The target was a bacterial metallo-beta-lactamase domain-containing protein.

Target sequence: MLKVPHHGSSNNLEVDFFERITADHYVFSGDGEHGNPERESLEMLFKARGKAKFQIHLTYPIDEIDVARAADWKKEQVKEQKRKAAGSKKAPRPNWSPANQSLAAFFNAQKLAGGQKICISDPAKPHVIDLLDPLGY

Starting minibinder sequence: GRVLRRMRIEVLGHTLPAAFELDDNDRVILVVDVQGRPITIRRKGSHPPESPEQRERRIEREMESLLEAFRRRFPIMVFPQ

Computed backbone of the complex, before any changes:
């Protein structure tokens, strides 16, 4: 049985997943409280799809997602530091840096190919996905 | 909009509440509740004047068309939290 990515979490299998099973619209509903969507998952999506047409949809404002992701990052870092102090050989993650860890910086740096779009929900109005005609979906 | 039918859809091992509704243009939309955040899925277009029987068949076709977005090669993928 194939492993399916959950909550936008990254791992080496995610590139293969995105290459094998493709979509026109990718909806990430993570609000950042558990670190999702992970920036690495989005990196793997862009790597897998290249110049193909697709749209990414975030269901929360990106600033809210990154505030929560940063808080989760620090919380997990503290746990990793405690494990290191207790003898773990695994290094704790680096400090949160907006340039290196935020989704906002990642998306702002992307040079989108034609037909690619990043759609961020506006809480003041419905988030709409327009399907192509029946033959183009 | 006016709710036609409530349902649940399966996406990547998750079950999400959804509803078919009619919008102000008498077209079917699918509203999916993604962990408290509604996403509206629709098709652009218009339809000619129609009989009540033609309207009923159109609505059925529009419902089926919107469901196909989740059943084949994932035109829409949803990654719930």

The structures and binding outcomes here were all predicted by computation, with no experiment behind them.

## Positions 73 and 80

The first mutant, R to L at position 73 and P to N at position 80, was predicted to bind less tightly than the template, the best design so far. Both positions had only grazed the target. L73 now met target H25, and N80 hydrogen-bonded to target D31. But the pose shifted, and binder P75 lost its backbone bonds to target D24 and H25, perhaps outweighing those gains.

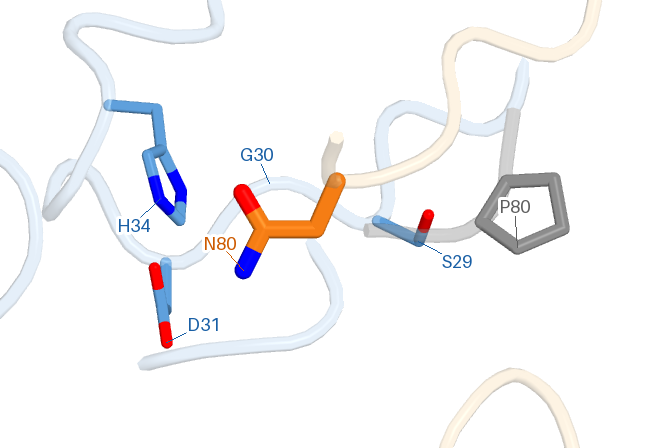
P to N at position 80 near target S29, G30 and D31, with the old side chain gray, the new one orange and target residues blue. In every panel, a dashed line is a polar contact in that particular model; only those that persist from model to model count as bonds in the text.

## Positions 37 and 77

With R to A at position 37 and M to F at position 77, predicted affinity decreased. The short alanine lost arginine's hydrogen bond to the target's T59 backbone and its contact with Y60. F77 kept target F17 and Y26, but gave up I21, T22, A23 and the backbone pairing with H25. Either loss could have mattered.

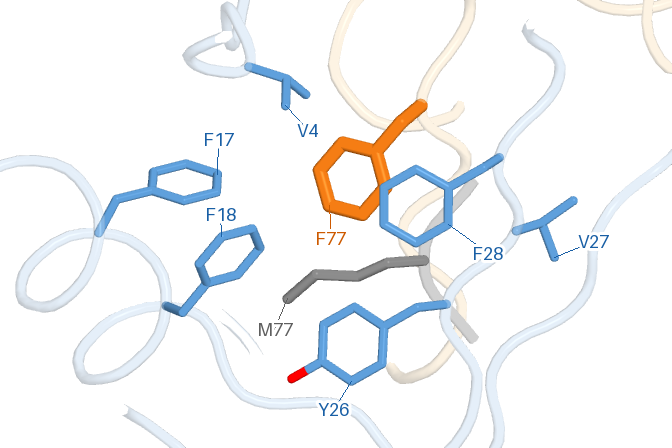
M to F at position 77, with target F17, Y26 and V27.

## Positions 34 and 77

For V to Y at position 34 with M to I at position 77, the computed call was far worse. Binder residue 34 moved from target S29 to V27. I77 preserved the backbone pairing but no longer reached target F17, I21 or T22, and binder Q81 lost its bonds to target D31. Flexible methionine may have fitted this surface better than branched isoleucine, though the tyrosine could also have been responsible.

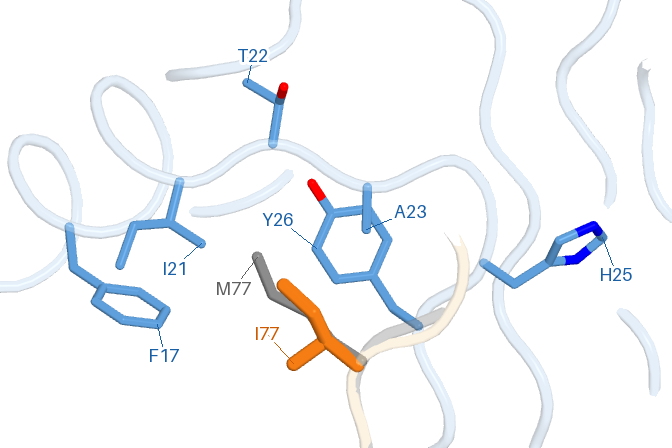
M to I at position 77, with target F17, I21, A23 and Y26.

## Positions 12 and 39

The mutant with L to V at position 12 and I to G at position 39 was expected to bind far less tightly, and could not be placed reliably on the target. Binder L12 had touched target V4, while I39 had rested against target T59, H127 and I129. Glycine removes that packing and tends to destabilize strands, making it the likelier, though unproven, cause.

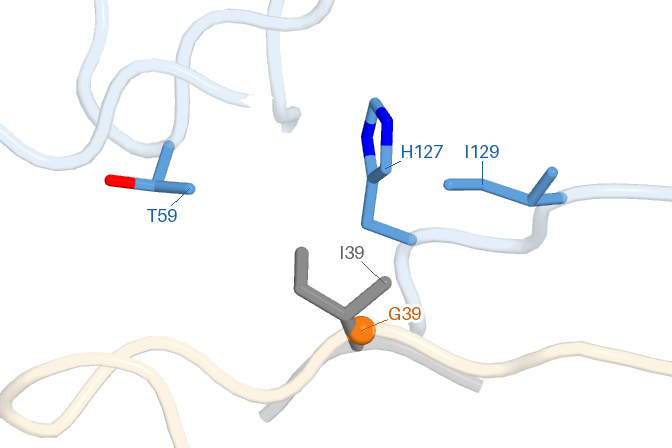
I to G at position 39, overlaid on the earlier pose beside target T59, H127 and I129.

## Positions 48 and 66

With P to R at position 48 and L to F at position 66, predicted affinity increased. Neither site explained why: residue 48 still had no stable contact, and helical residue 66 still only brushed target L131. Elsewhere, binder R43 and K44 gained hydrogen bonds to the backbone of target P134 and L135, suggesting an indirect effect. This mutant became the template.

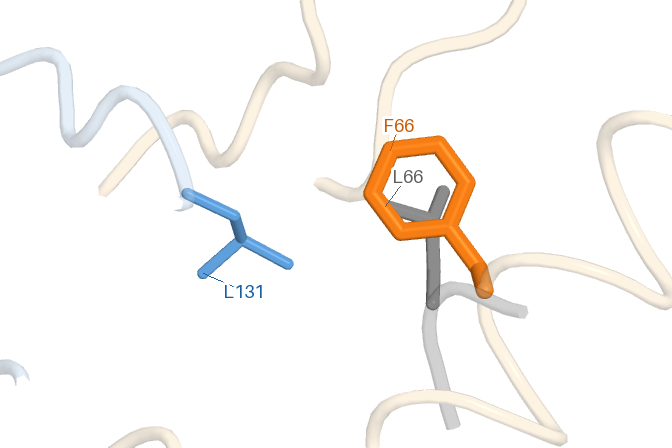
L to F at position 66, with target L131.

## Positions 79 and 80

For F to V at position 79 with P to Q at position 80, the predicted call was worse. The binder's F79 had lain against target P5, F18, Y26 and F28. Valine reached only Y26 and F28, and lost the backbone bonds to S29. Q80 picked up target K3, but that apparently could not make up for the missing ring.

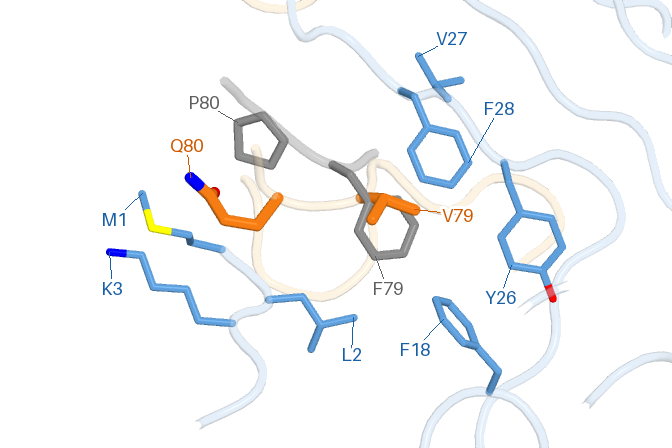
F to V at position 79 and P to Q at position 80, with target K3, F18, Y26 and F28.

## Positions 62 and 73

The mutant with E to D at position 62 and R to D at position 73 was modelled as binding about as tightly as the template. The shorter D62 kept target L135 but lost its packing and hydrogen bond with Y137, which therefore seemed dispensable. Residue 73 had no lasting target contact with either charge.

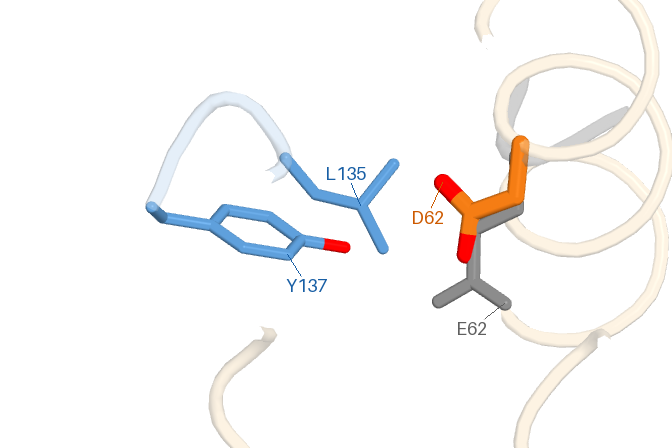
E to D at position 62, with target L135 and Y137.

## Position 75

With P to A at position 75 alone, predicted affinity increased. Proline had paired with the backbone of target D24 and H25. Alanine paired with H25 and V27 and packed against Y26, while binder R73 took over the pairing with D24. The binder's strand had thus slid along the target's. Unlike proline, alanine has a backbone NH to donate, which plausibly allowed the new alignment. This replacement was carried forward in the template.

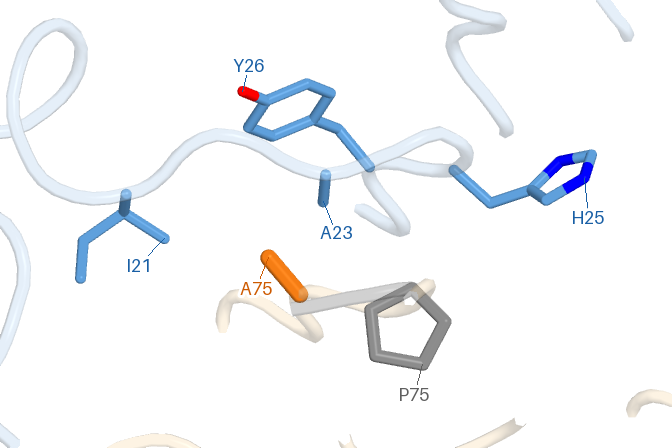
P to A at position 75, with target A23, H25 and Y26.

## Positions 12 and 76

For L to A at position 12 with I to V at position 76, the computed call was no real difference. Alanine gave up the leucine's contacts with target F17 and I21, while V76 still sat against target V27. The loop leucine evidently contributed little, and a smaller branched side chain seemed sufficient at 76.

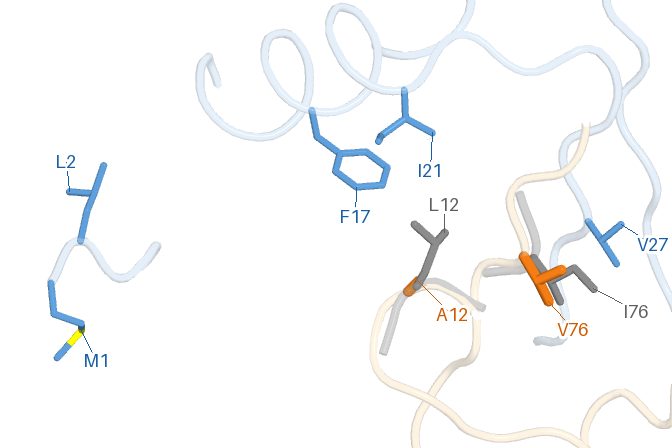
L to A at position 12 and I to V at position 76, with target F17, I21 and V27.

## Positions 44 and 75

The mutant with K to F at position 44 and A to W at position 75 was predicted to bind far less tightly. F44 lost the lysine's contact with target D130 and its backbone bond to L135. W75 kept the strand pairing and reached target F17, but binder M77 lost that same contact. Both removing a positive charge beside an aspartate and crowding the strand with tryptophan could have hurt.

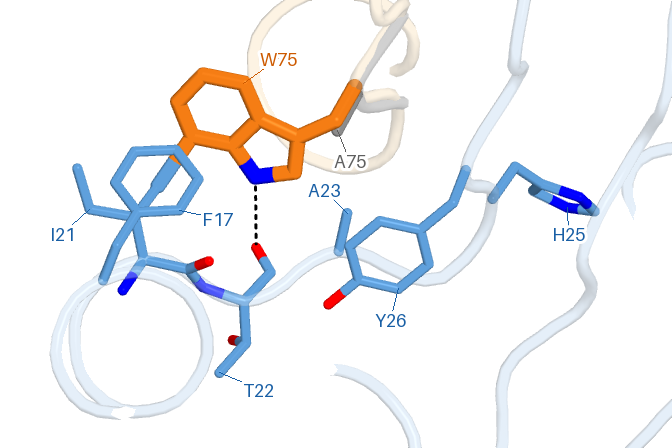
A to W at position 75, with target F17, H25 and Y26.

## Positions 40 and 74

With T to I at position 40 and F to V at position 74, predicted affinity increased. I40 kept the backbone bonds to target H127 and I129, and extended its packing from V128 to P126. V74 retained target H25 but let go of I129 and L131, while binder I41 gained I129. Removing the ring may have let the neighboring strand settle closer, although the replacements were not separated here. Both entered the template.

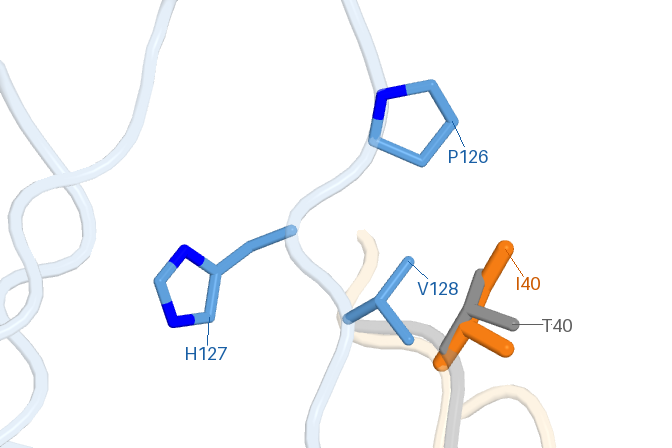
T to I at position 40, with target P126, H127 and V128.

## Positions 12 and 76 revisited

For L to T at position 12 with I to V at position 76, the predicted call was no difference. Binder L12, which in this template touched target V4, gave way to a threonine that only skimmed target F17. V76 again held target V27. Even a small polar residue appeared acceptable in the loop.

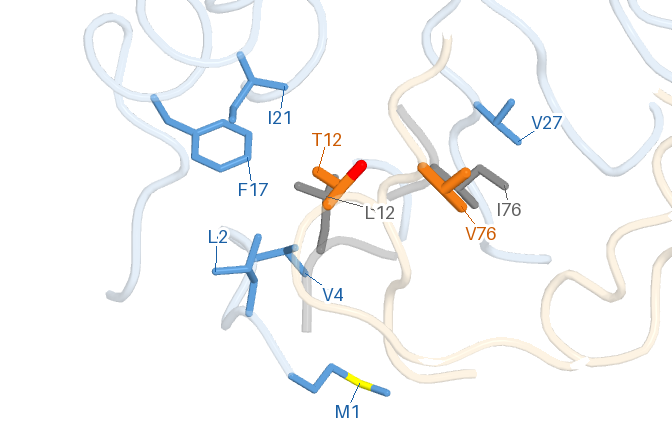
L to T at position 12 and I to V at position 76, with target V4, F17 and V27.

## Position 40

The mutant with I to A at position 40 was expected to bind about as tightly as the template. Alanine lost target P126 but kept V128 and the backbone bonds to H127 and I129. This position seemed to work mainly through its backbone, which suggested that the earlier gain owed more to V74.

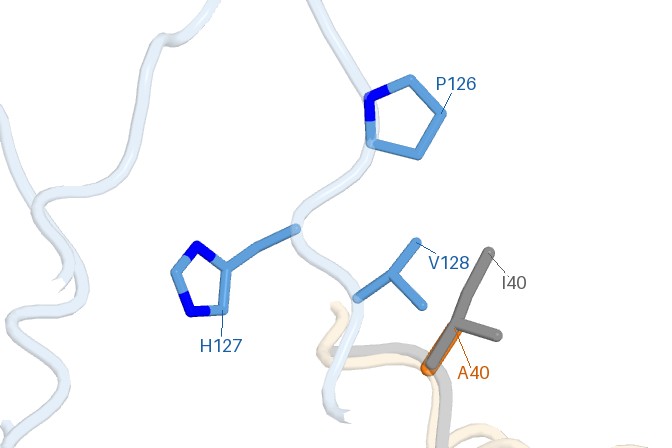
I to A at position 40, with target P126, H127 and V128.

## Positions 40 and 73

With I to T at position 40 and R to N at position 73, predicted affinity stayed about level. Threonine gave up only target P126. N73 lost the arginine's salt bridge to target D24, its packing on D24 and L131, and its hydrogen bond to L132, yet still paired with the backbone of D24 and H25. Again, the main chain appeared to matter most.

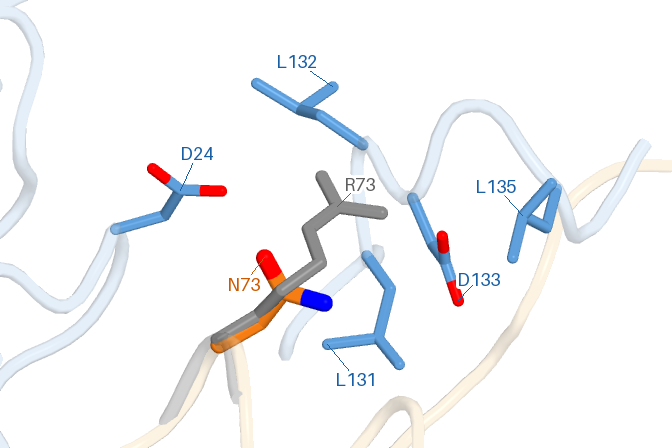
R to N at position 73, with target D24, L131 and L132.

## Position 79

For F to Y at position 79, the computed call was no difference. Since the strand had slid, this binder ring had lain against target F28, N36 and P37. Tyrosine kept those contacts and the backbone bond to S29, trading target V4 for G30. The site seemed to accept either ring.

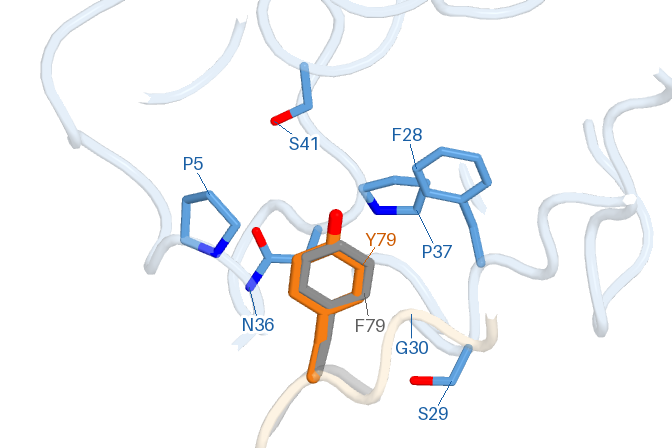
F to Y at position 79, with target F28, G30, N36 and P37.

## Position 72

The mutant with R to Y at position 72 was modelled as binding about as tightly as the template. Both side chains only grazed target T22 and A23 from the binder's helix, so exchanging a charge for a ring probably had little to act on.

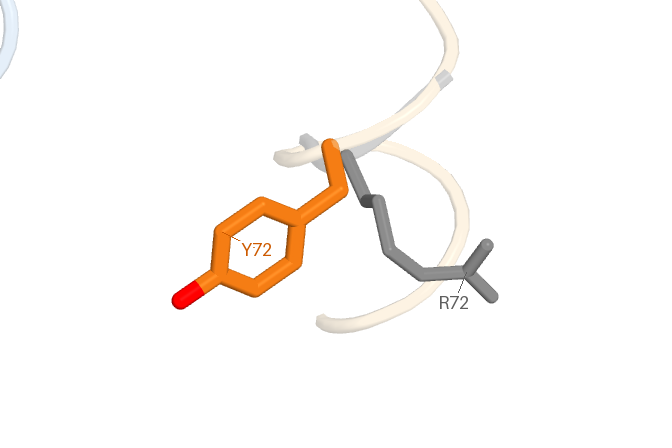
R to Y at position 72, with no target residue near enough to be drawn.

## Positions 69 and 72

With A to P at position 69 and R to Q at position 72, predicted affinity stayed put. Residue 69 lost a faint contact with target L131, and Q72 remained at the fringe of target T22 and A23. Proline usually disturbs a helix, but any disturbance here apparently mattered little to the interface.

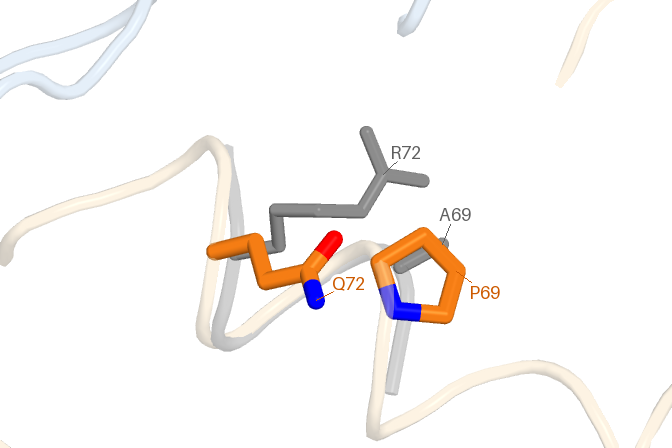
A to P at position 69 and R to Q at position 72, with no target residue near enough to be drawn.

## Positions 75 and 77

For A to P at position 75 with M to I at position 77, the predicted call was worse. P75 returned to pairing with target D24 and H25. Binder M77 had paired with target V27 and S29 and packed against V4, Y26, V27 and F28, whereas I77 fell back to pairing with H25 and V27. The strand had resumed its original alignment, consistent with proline blocking the favored one, though isoleucine may have contributed.

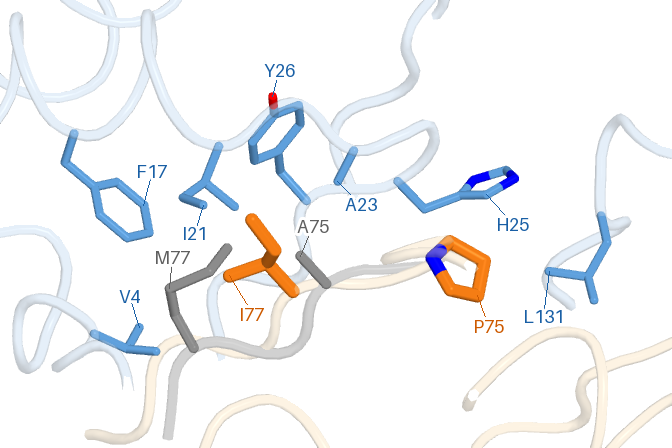
A to P at position 75 and M to I at position 77, with target V4, F17, H25 and Y26.

## What the target favored

The best design was the template carrying I40, R48, F66, V74 and A75, and it was predicted to bind far more tightly than the start.

Final sequence: GRVLRRMRIEVLGHTLPAAFELDDNDRVILVVDVQGRPIIIRRKGSHRPESPEQRERRIEREMESFLEAFRRRVAIMVFPQ

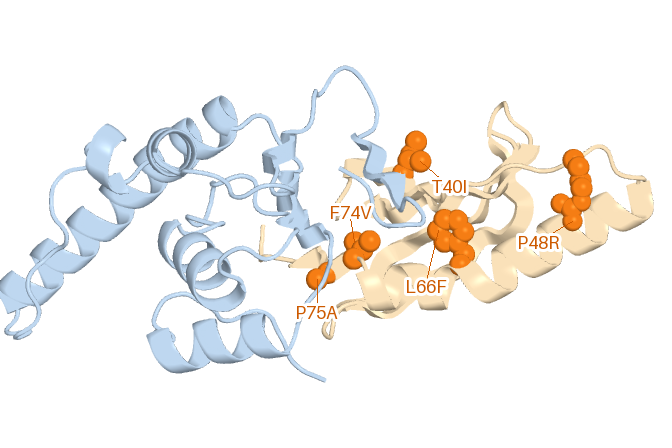
The final complex, with the target pale blue, the binder pale orange and the side chains that differ from the start as orange spheres.

The predictions favored two binder strands pairing with the target's backbone. Binder residues 40 to 42 ran along target H127 to L131, with hydrophobic I39 and I41 packing there, R42 forming a salt bridge to D130, and R37 reaching T59 and Y60. Binder residues 73 to 77 ran along target D24 to S29. That stretch did best with a small residue offering a backbone NH at 75, valine at 74, isoleucine or valine at 76 and methionine at 77, followed by an aromatic ring at 79. Binder positions 12, 40, 72 and 73 tolerated varied side chains, and R48 and F66 helped as a pair for reasons the contacts left unclear.

The predictions argued most directly against proline at binder position 75. Glycine at 39, tryptophan at 75, phenylalanine or isoleucine at 77, valine at 79, tyrosine at 34 and the loss of R37 or K44 also looked best avoided, although each was tested only alongside another replacement.